Designing a minibinder against PduM

A phenylalanine in one of the target's helices, just after a proline, forms the most distinctive feature of this site on PduM, a microcompartment protein from Gammaproteobacteria. All structures and binding outcomes here are a model's predictions, and none has been measured in the laboratory.

Target sequence: MNQQTSTQIFVNGECANVQVKDLILGINHLMTQIEKPQLITVIRVILPDPFLLKALFSFDVSLPAIQTLFDAIAIGIKIELVVHRQLLPMLSVDSLVSLPVEITDHKGLPVEPITSSIIDYSDVALLEHCWLLTVDKPLVTYLAREHIQRHKISFITKKGGLANALGKNRWLRRRHTEN

Starting binder, 64 residues: NSEDSALDVIPAGFSDEELKEMLAMLIEMLLDAIESDSDDEDNREFIEWIRRIIIRAIRYLASR

The two are predicted to dock like this:
């Protein structure tokens, strides 16, 4: 059977785009699903679910999909995660910097970690049109804030629980936090 | 069949406490998405996706 016309995994250049189902049978099986697997330098995981994300950043190698990703990292393949933007609040900056992974949202905006509790201009000067993943309640200098606003940079908002769901009016939400 | 095995994404290594914490967070995300009251197809697909994940996790807990 000629396998050249039937590939299960979409490849764009040196990047293989995968889903969770492609990761559950091990790294060797995954490579059999890729045409010319020796050319792949990036595995991009499309829309991992919340449990996969939790397990990955908890280093739970007992899960086959997580073991596959760690095996790929071990042989030098870069991992990219395409995460639905409404799941971005699950992420922590400490978790993101602990793994050699890159994250974009499902519309292609990168997620950039900043570990400093003080965000100055030099931290954001080269950034544009992205998400910032920060520590809780960072101090943002005037020049950094101006750059962030000018270049369409957005903070990933950590949820304060159900109160954010009740606050349709931004003014009312701010009053609650001020008290 | 093969779709069923692909849906075995709920980690067997999660404790009941971890699953309950995840469910609480997922329920909050679901409620936030519903409250946005958006006709955005993207938001609607997210709601359906998270709802299915929540139901599967609840069934897993109930089977224990």

That phenylalanine is target Phe51, and the binder gathers Phe14, Leu19, Met22, Leu26, Ile53 and Ala57 around it. Of the binder's three helices, the first lies by target Val20 and Lys21, the second reaches target Met90, and the third meets target His84, Gln86 and Leu87. Each design edits the binder and is compared with the parent, the best design so far.

1. Val9Ile with Trp49Leu is predicted to weaken binding greatly. In helix 3, Trp49 rests against target Pro48, Asp49 and Leu87, whereas leucine finds no lasting partner. In helix 1, position 9 leaves target Val20, and the binder shifts. Losing the broad indole ring is a likely cause, though the edits are not separated.

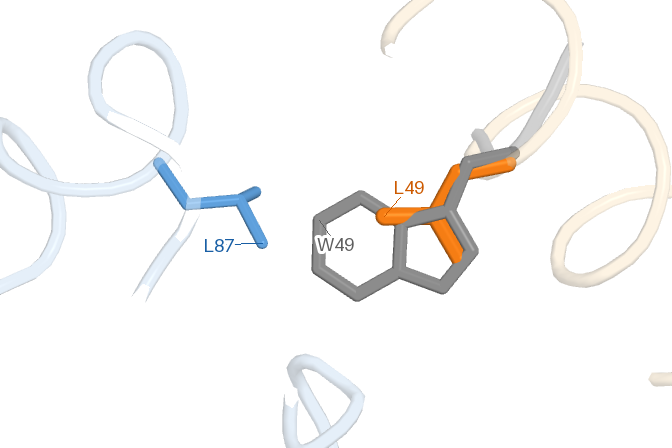
Trp49Leu near target Leu87, with the old binder overlaid on the new pose, the old side chain gray, the new one orange and target residues blue. Here and below, any dashes link polar atoms that lie close in one sampled model; a bond that most other predictions lack is treated as absent in the text.

2. Met25Lys, Glu35Ala and Trp49Leu together weaken predicted binding severely. The model cannot place this binder with confidence. Glu35 has no regular contact to lose, but the other edits remove the indole again and put a charge where helix 2 meets the nonpolar target Met90.

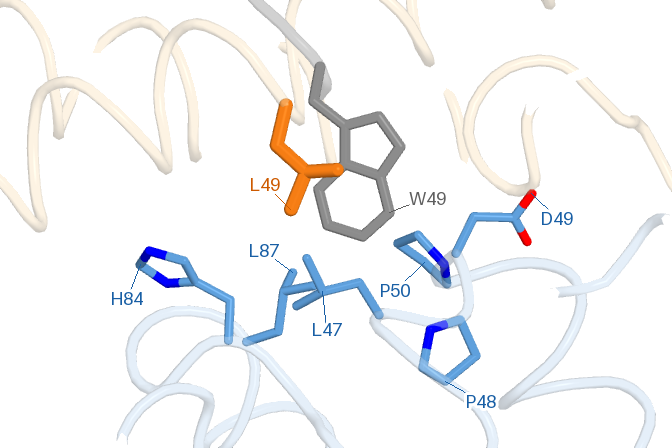
Trp49Leu with target Pro48, Asp49, His84 and Leu87.

3. With Phe14Leu and Asp32Arg, predicted binding falls sharply. Leucine in the loop still touches target Phe51 and Lys54, while position 32 trades a glancing contact with target Lys159 for one with Leu162. The contacts do not explain so large a loss.

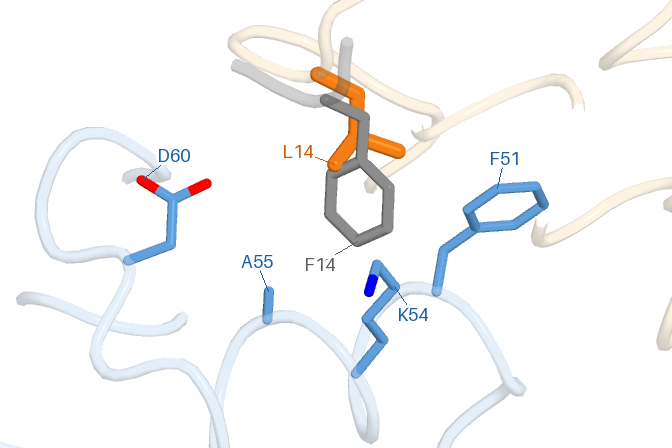
Phe14Leu with target Phe51, Lys54, Ala55 and Asp60.

4. Met25Leu, Asp32Gly and Asn43Glu are predicted to weaken binding. Leu25 keeps target Met90 and adds Leu162 and Leu166. However, Glu43 loses the hydrogen bond that asparagine makes to target Gln86, and glycine may loosen helix 2. Extra nonpolar contact does not guarantee a better design.

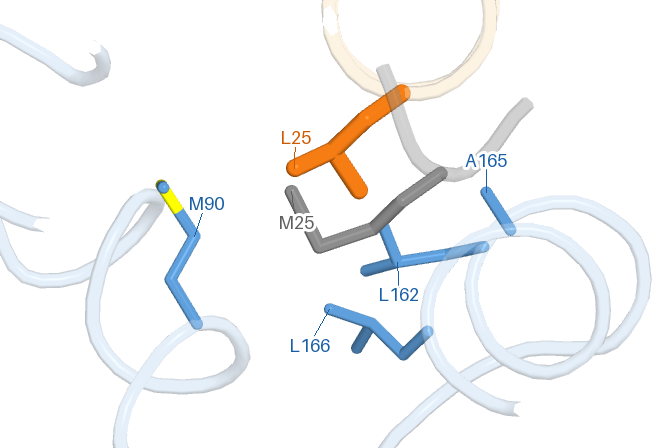
Met25Leu with target Met90, Leu162, Ala165 and Leu166.

5. Met22Gln plus Ile50Leu gives much weaker predicted binding. No reliable pose emerges. In the parent, Met22 lies against target Pro50, Phe51 and Lys54, and Ile50 also touches that proline. A polar amide probably suits this greasy centre poorly, although the reshaped side chain at 50 may contribute.

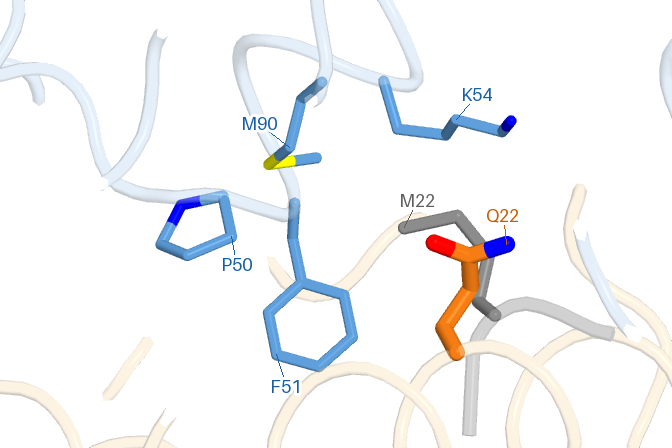
Met22Gln with target Pro50, Phe51 and Lys54.

6. Glu28Gln, Phe46Tyr and Ile50Thr are predicted to weaken binding markedly. Again the binder's placement is uncertain. Glu28 only brushes the target, but Phe46 sits against target His84, Gln86 and Leu87, and Ile50 against Pro50. Burying new hydroxyl groups without hydrogen-bond partners could be costly at either spot.

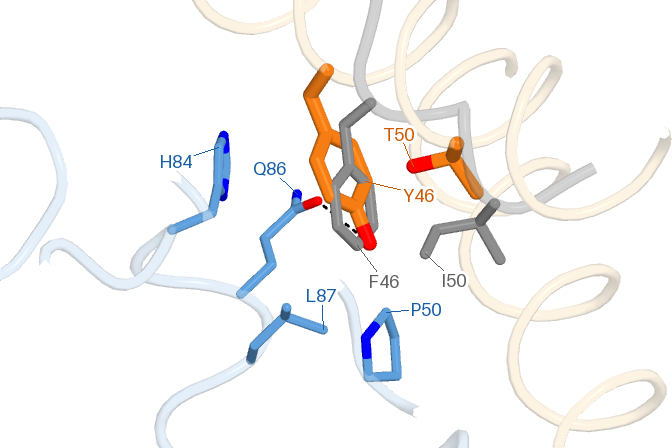
Phe46Tyr and Ile50Thr with target Pro50, His84, Gln86 and Leu87.

7. Val9Arg with Pro11Glu is predicted to strengthen binding. Position 9 moves from target Val20 to Ile24, and position 11 from target Leu63 to Phe51. Binder Ala6 and Leu7 also gain contacts with target Val20. Long charged side chains can pack through their carbon stems, and removing proline may let helix 1 settle better. Both edits carry forward in the new parent.

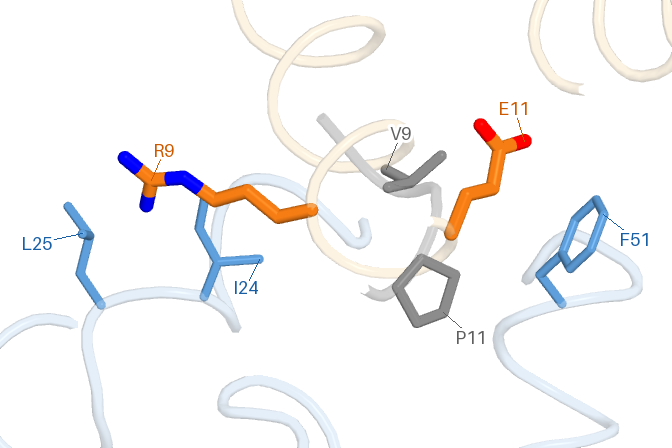
Val9Arg and Pro11Glu with target Ile24, Leu25 and Phe51, the old binder overlaid on the new pose.

8. After Glu11Asp and Leu26Tyr, predicted binding is far weaker. The model finds no convincing arrangement. Both original residues touch target Phe51, and Leu26 also meets Pro50. Aspartate may be too short to reach, while tyrosine may crowd the centre.

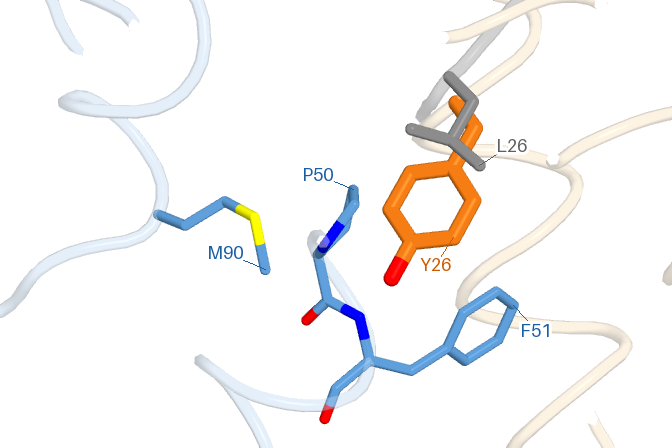
Leu26Tyr with target Pro50, Phe51 and Met90.

9. Ser2Asn, Leu26Val and Ala33Gln weaken predicted binding considerably. Val26 keeps target Pro50 but no longer reaches Phe51. Gln33 gains a hydrogen bond to target Gln86 as binder Asn43 loses its own, and Asn2, like serine, only grazes target Lys21. With both a larger and a smaller residue appearing in poorer designs, position 26 seems to suit leucine's size.

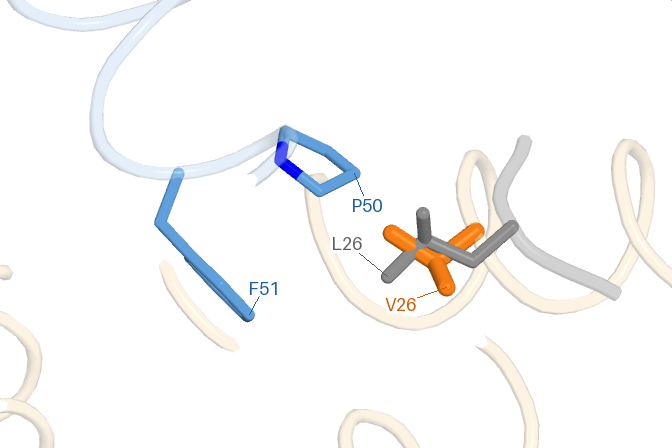
Leu26Val with target Pro50 and Phe51.

10. Ala6Met and Met25Leu are predicted to weaken binding. Ala6 nestles among target Val20, Lys21 and Ile24; methionine keeps only Ile24, and binder Arg9 loses its hold there. Leu25 retains target Met90 and adds Leu166. The bulkier residue at 6 plausibly pushes helix 1 away, though Leu25 cannot be cleared.

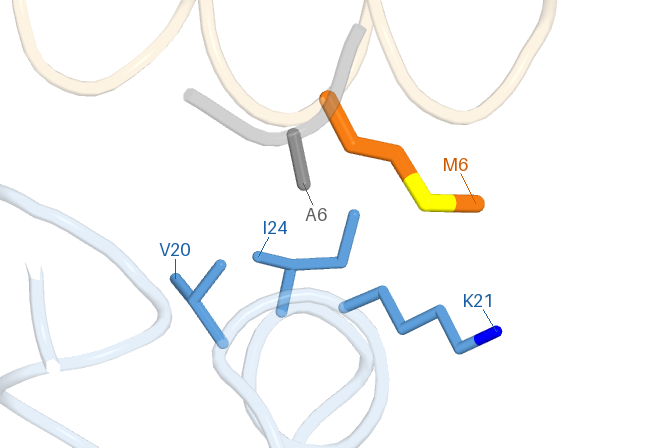
Ala6Met with target Val20, Lys21 and Ile24.

11. Arg9Glu, Met25Ala and Asp42Phe bring a large drop in predicted binding. Phe42 packs against target His84 and His106 but cannot replace aspartate's hydrogen bond to His106 or its salt bridge to Lys107. Ala25 swaps target Met90 for Leu162, and Glu9 swaps target Ile24 for Pro64. Any of these losses could matter.

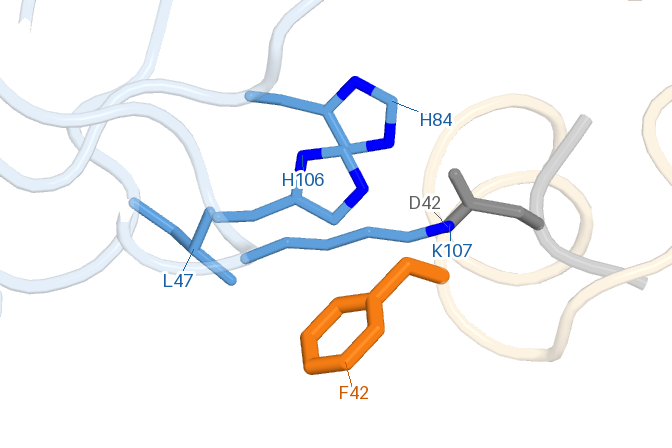
Asp42Phe with target His84, His106 and Lys107.

12. Glu11Asp, Met25Lys and Arg56Tyr are predicted to weaken binding substantially. Asp11 loses target Phe51, Lys25 leaves target Met90, and Tyr56 gives up a salt bridge to target Asp49. The binder shifts, and its Ala6 loses its packing. Lysine is about as long as methionine, but its charge probably keeps it off the nonpolar patch.

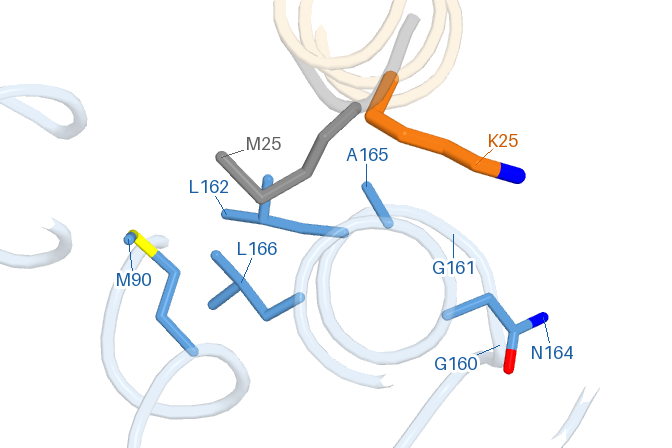
Met25Lys with target Met90, Leu162, Asn164 and Leu166.

13. Combining Arg9Asn, Phe46Trp and Ile53Thr greatly weakens predicted binding. Trp46 keeps phenylalanine's partners and adds a hydrogen bond to target Gln86. Yet the shorter Asn9 and Thr53 only skim target Ile24 and Phe51, respectively, and binder Met29 loses target Met90. The larger ring may disturb nearby packing, but its effect is not isolated.

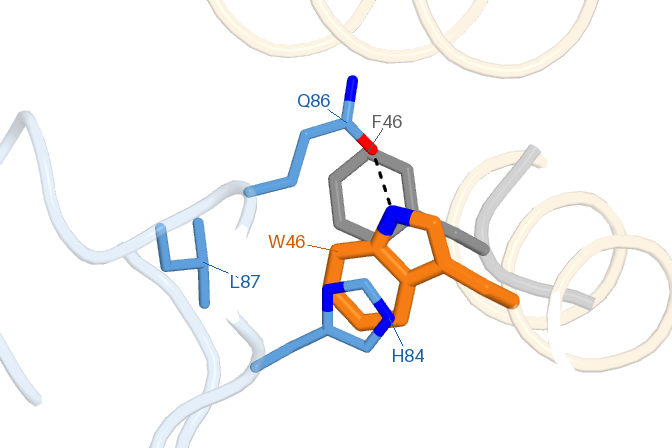
Phe46Trp with target His84, Gln86 and Leu87.

14. With Arg9Tyr, Ala24Thr and Glu28Tyr, binding is predicted to weaken sharply. Tyr9 still meets target Ile24. In helix 2, two positions without lasting contacts gain some: Thr24 brushes target Ala165, and Tyr28 lies against target Gly161, Leu162 and Ala165. These contacts leave the decline unexplained.

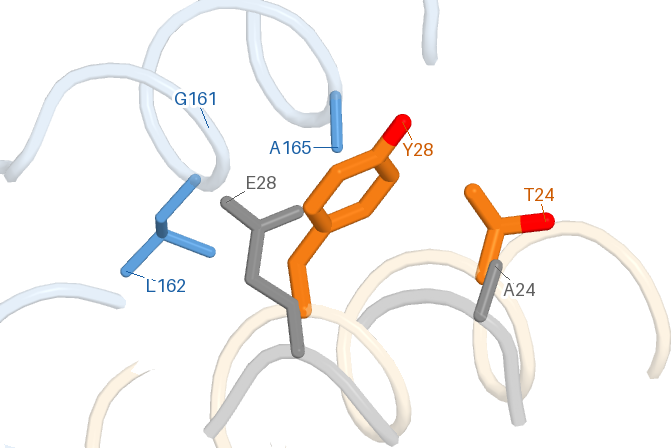
Glu28Tyr and Ala24Thr with target Gly161, Leu162 and Ala165.

15. Ser2Met with Glu11Asp weakens predicted binding. Met2 loses serine's faint contact with target Lys21, and Asp11 only just reaches target Phe51. Binder Ala6 also loses target Val20, and Arg9 loses target Ile24. Since aspartate preserves the charge, glutamate's extra carbon may be what helps seat helix 1.

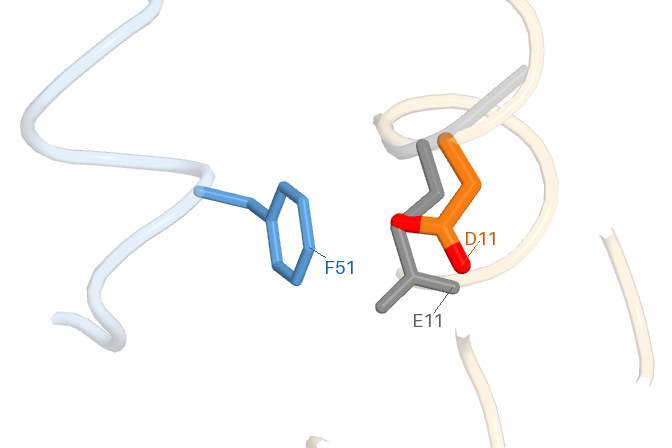
Glu11Asp with target Phe51, the old binder overlaid on the new pose.

16. Glu28Lys and Phe46Ala leave predicted binding much weaker. Position 28 has no settled partner before or after. Ala46 keeps target Gln86 but loses His84 and Leu87, and binder Met29 loses target Met90. The space left by the missing ring is the likelier cause.

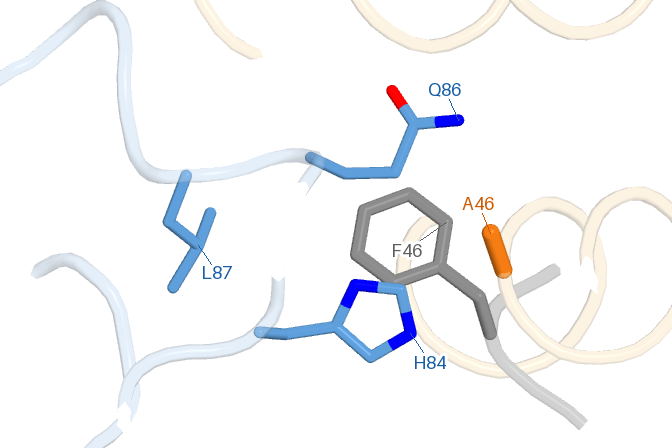
Phe46Ala with target His84, Gln86 and Leu87.

17. Ser2Asp, Ala33Ser and Ile53Thr are predicted to strengthen binding. Asp2 packs against target Lys21, where opposite charges may help, and Ser33 adds a hydrogen bond to target Gln86 without displacing that of binder Asn43. Thr53 keeps target Phe51 but loses Pro50, and binder Asp42 loses its packing on target His106. Thr53 also appears in design 13, so it may simply be tolerated. All three edits pass into the new parent.

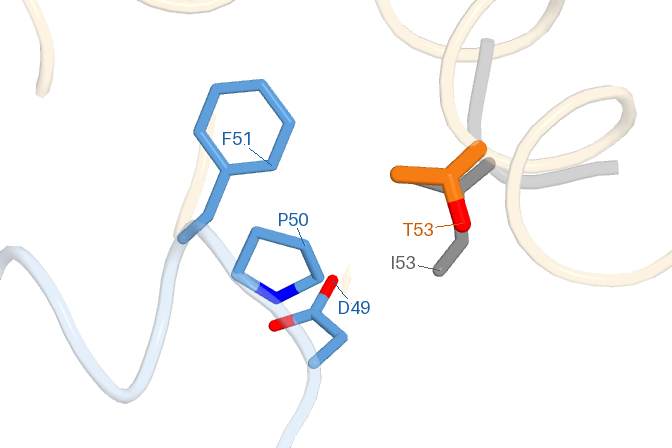
Ile53Thr with target Asp49, Pro50 and Phe51.

18. Arg9Ile plus Met25Lys is predicted to weaken binding severely. Ile9 leaves target Ile24 for Pro64, while Lys25 abandons target Met90 and only brushes Leu162. Binder Met22 picks up target Met90, apparently without compensating. As in earlier designs, a charge at 25 seems ill suited to this surface.

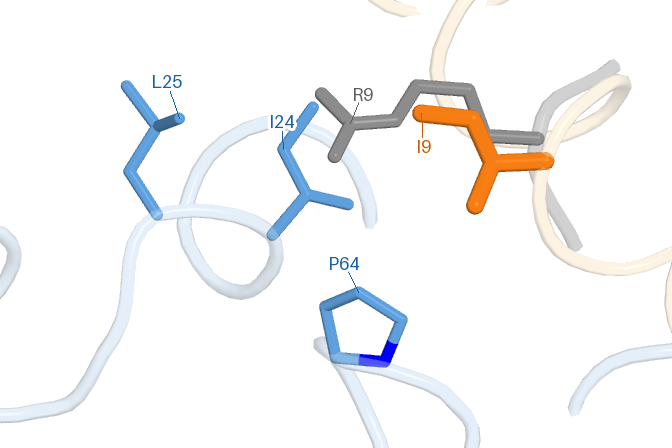
Arg9Ile with target Ile24, Leu25 and Pro64.

Design 17 is the best overall, with a confidently modelled interface and far stronger predicted binding than the start. It carries Ser2Asp, Val9Arg, Pro11Glu, Ala33Ser and Ile53Thr.

Final binder: NDEDSALDRIEAGFSDEELKEMLAMLIEMLLDSIESDSDDEDNREFIEWIRRTIIRAIRYLASR

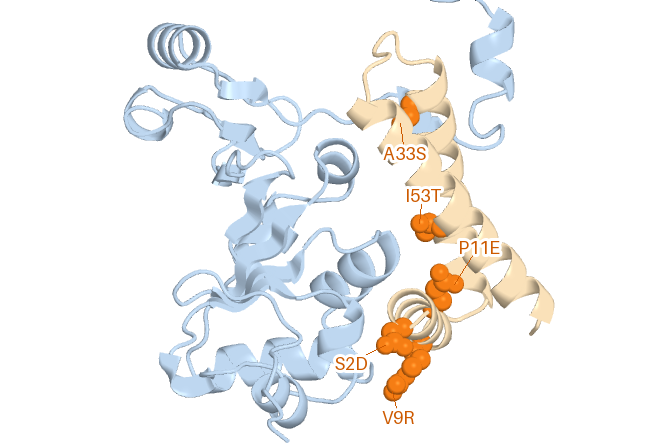
The final complex, with the target pale blue, the binder pale orange and side chains that differ from the start as orange spheres.

Because the edits come in groups, what this target wants is an inference at each position. The predictions favor a nonpolar centre, with binder Phe14, Leu19, Met22 and Leu26 around target Phe51, and Met25 and Met29 against target Met90. They favor aromatic rings at binder Phe46 and Trp49, beside target His84 and Leu87.

In helix 1, the predictions favor a small Ala6 against target Val20, Lys21 and Ile24, with the long Arg9 reaching target Ile24 and Glu11 reaching Phe51, even though Glu11 lies near the like charge of target Asp49. At the rim they favor short polar partners: binder Asp2 by target Lys21, Ser33 and Asn43 bonding to target Gln86, and Asp42 pairing with target His106 and Lys107.

The predictions argue against polar or charged residues at binder positions 22 and 25, bulk at 6, resizing 26 or 46, and shortening 11 or 49. New contacts at the edge are no assurance of stronger predicted binding, especially when existing packing or hydrogen bonds are lost along the way.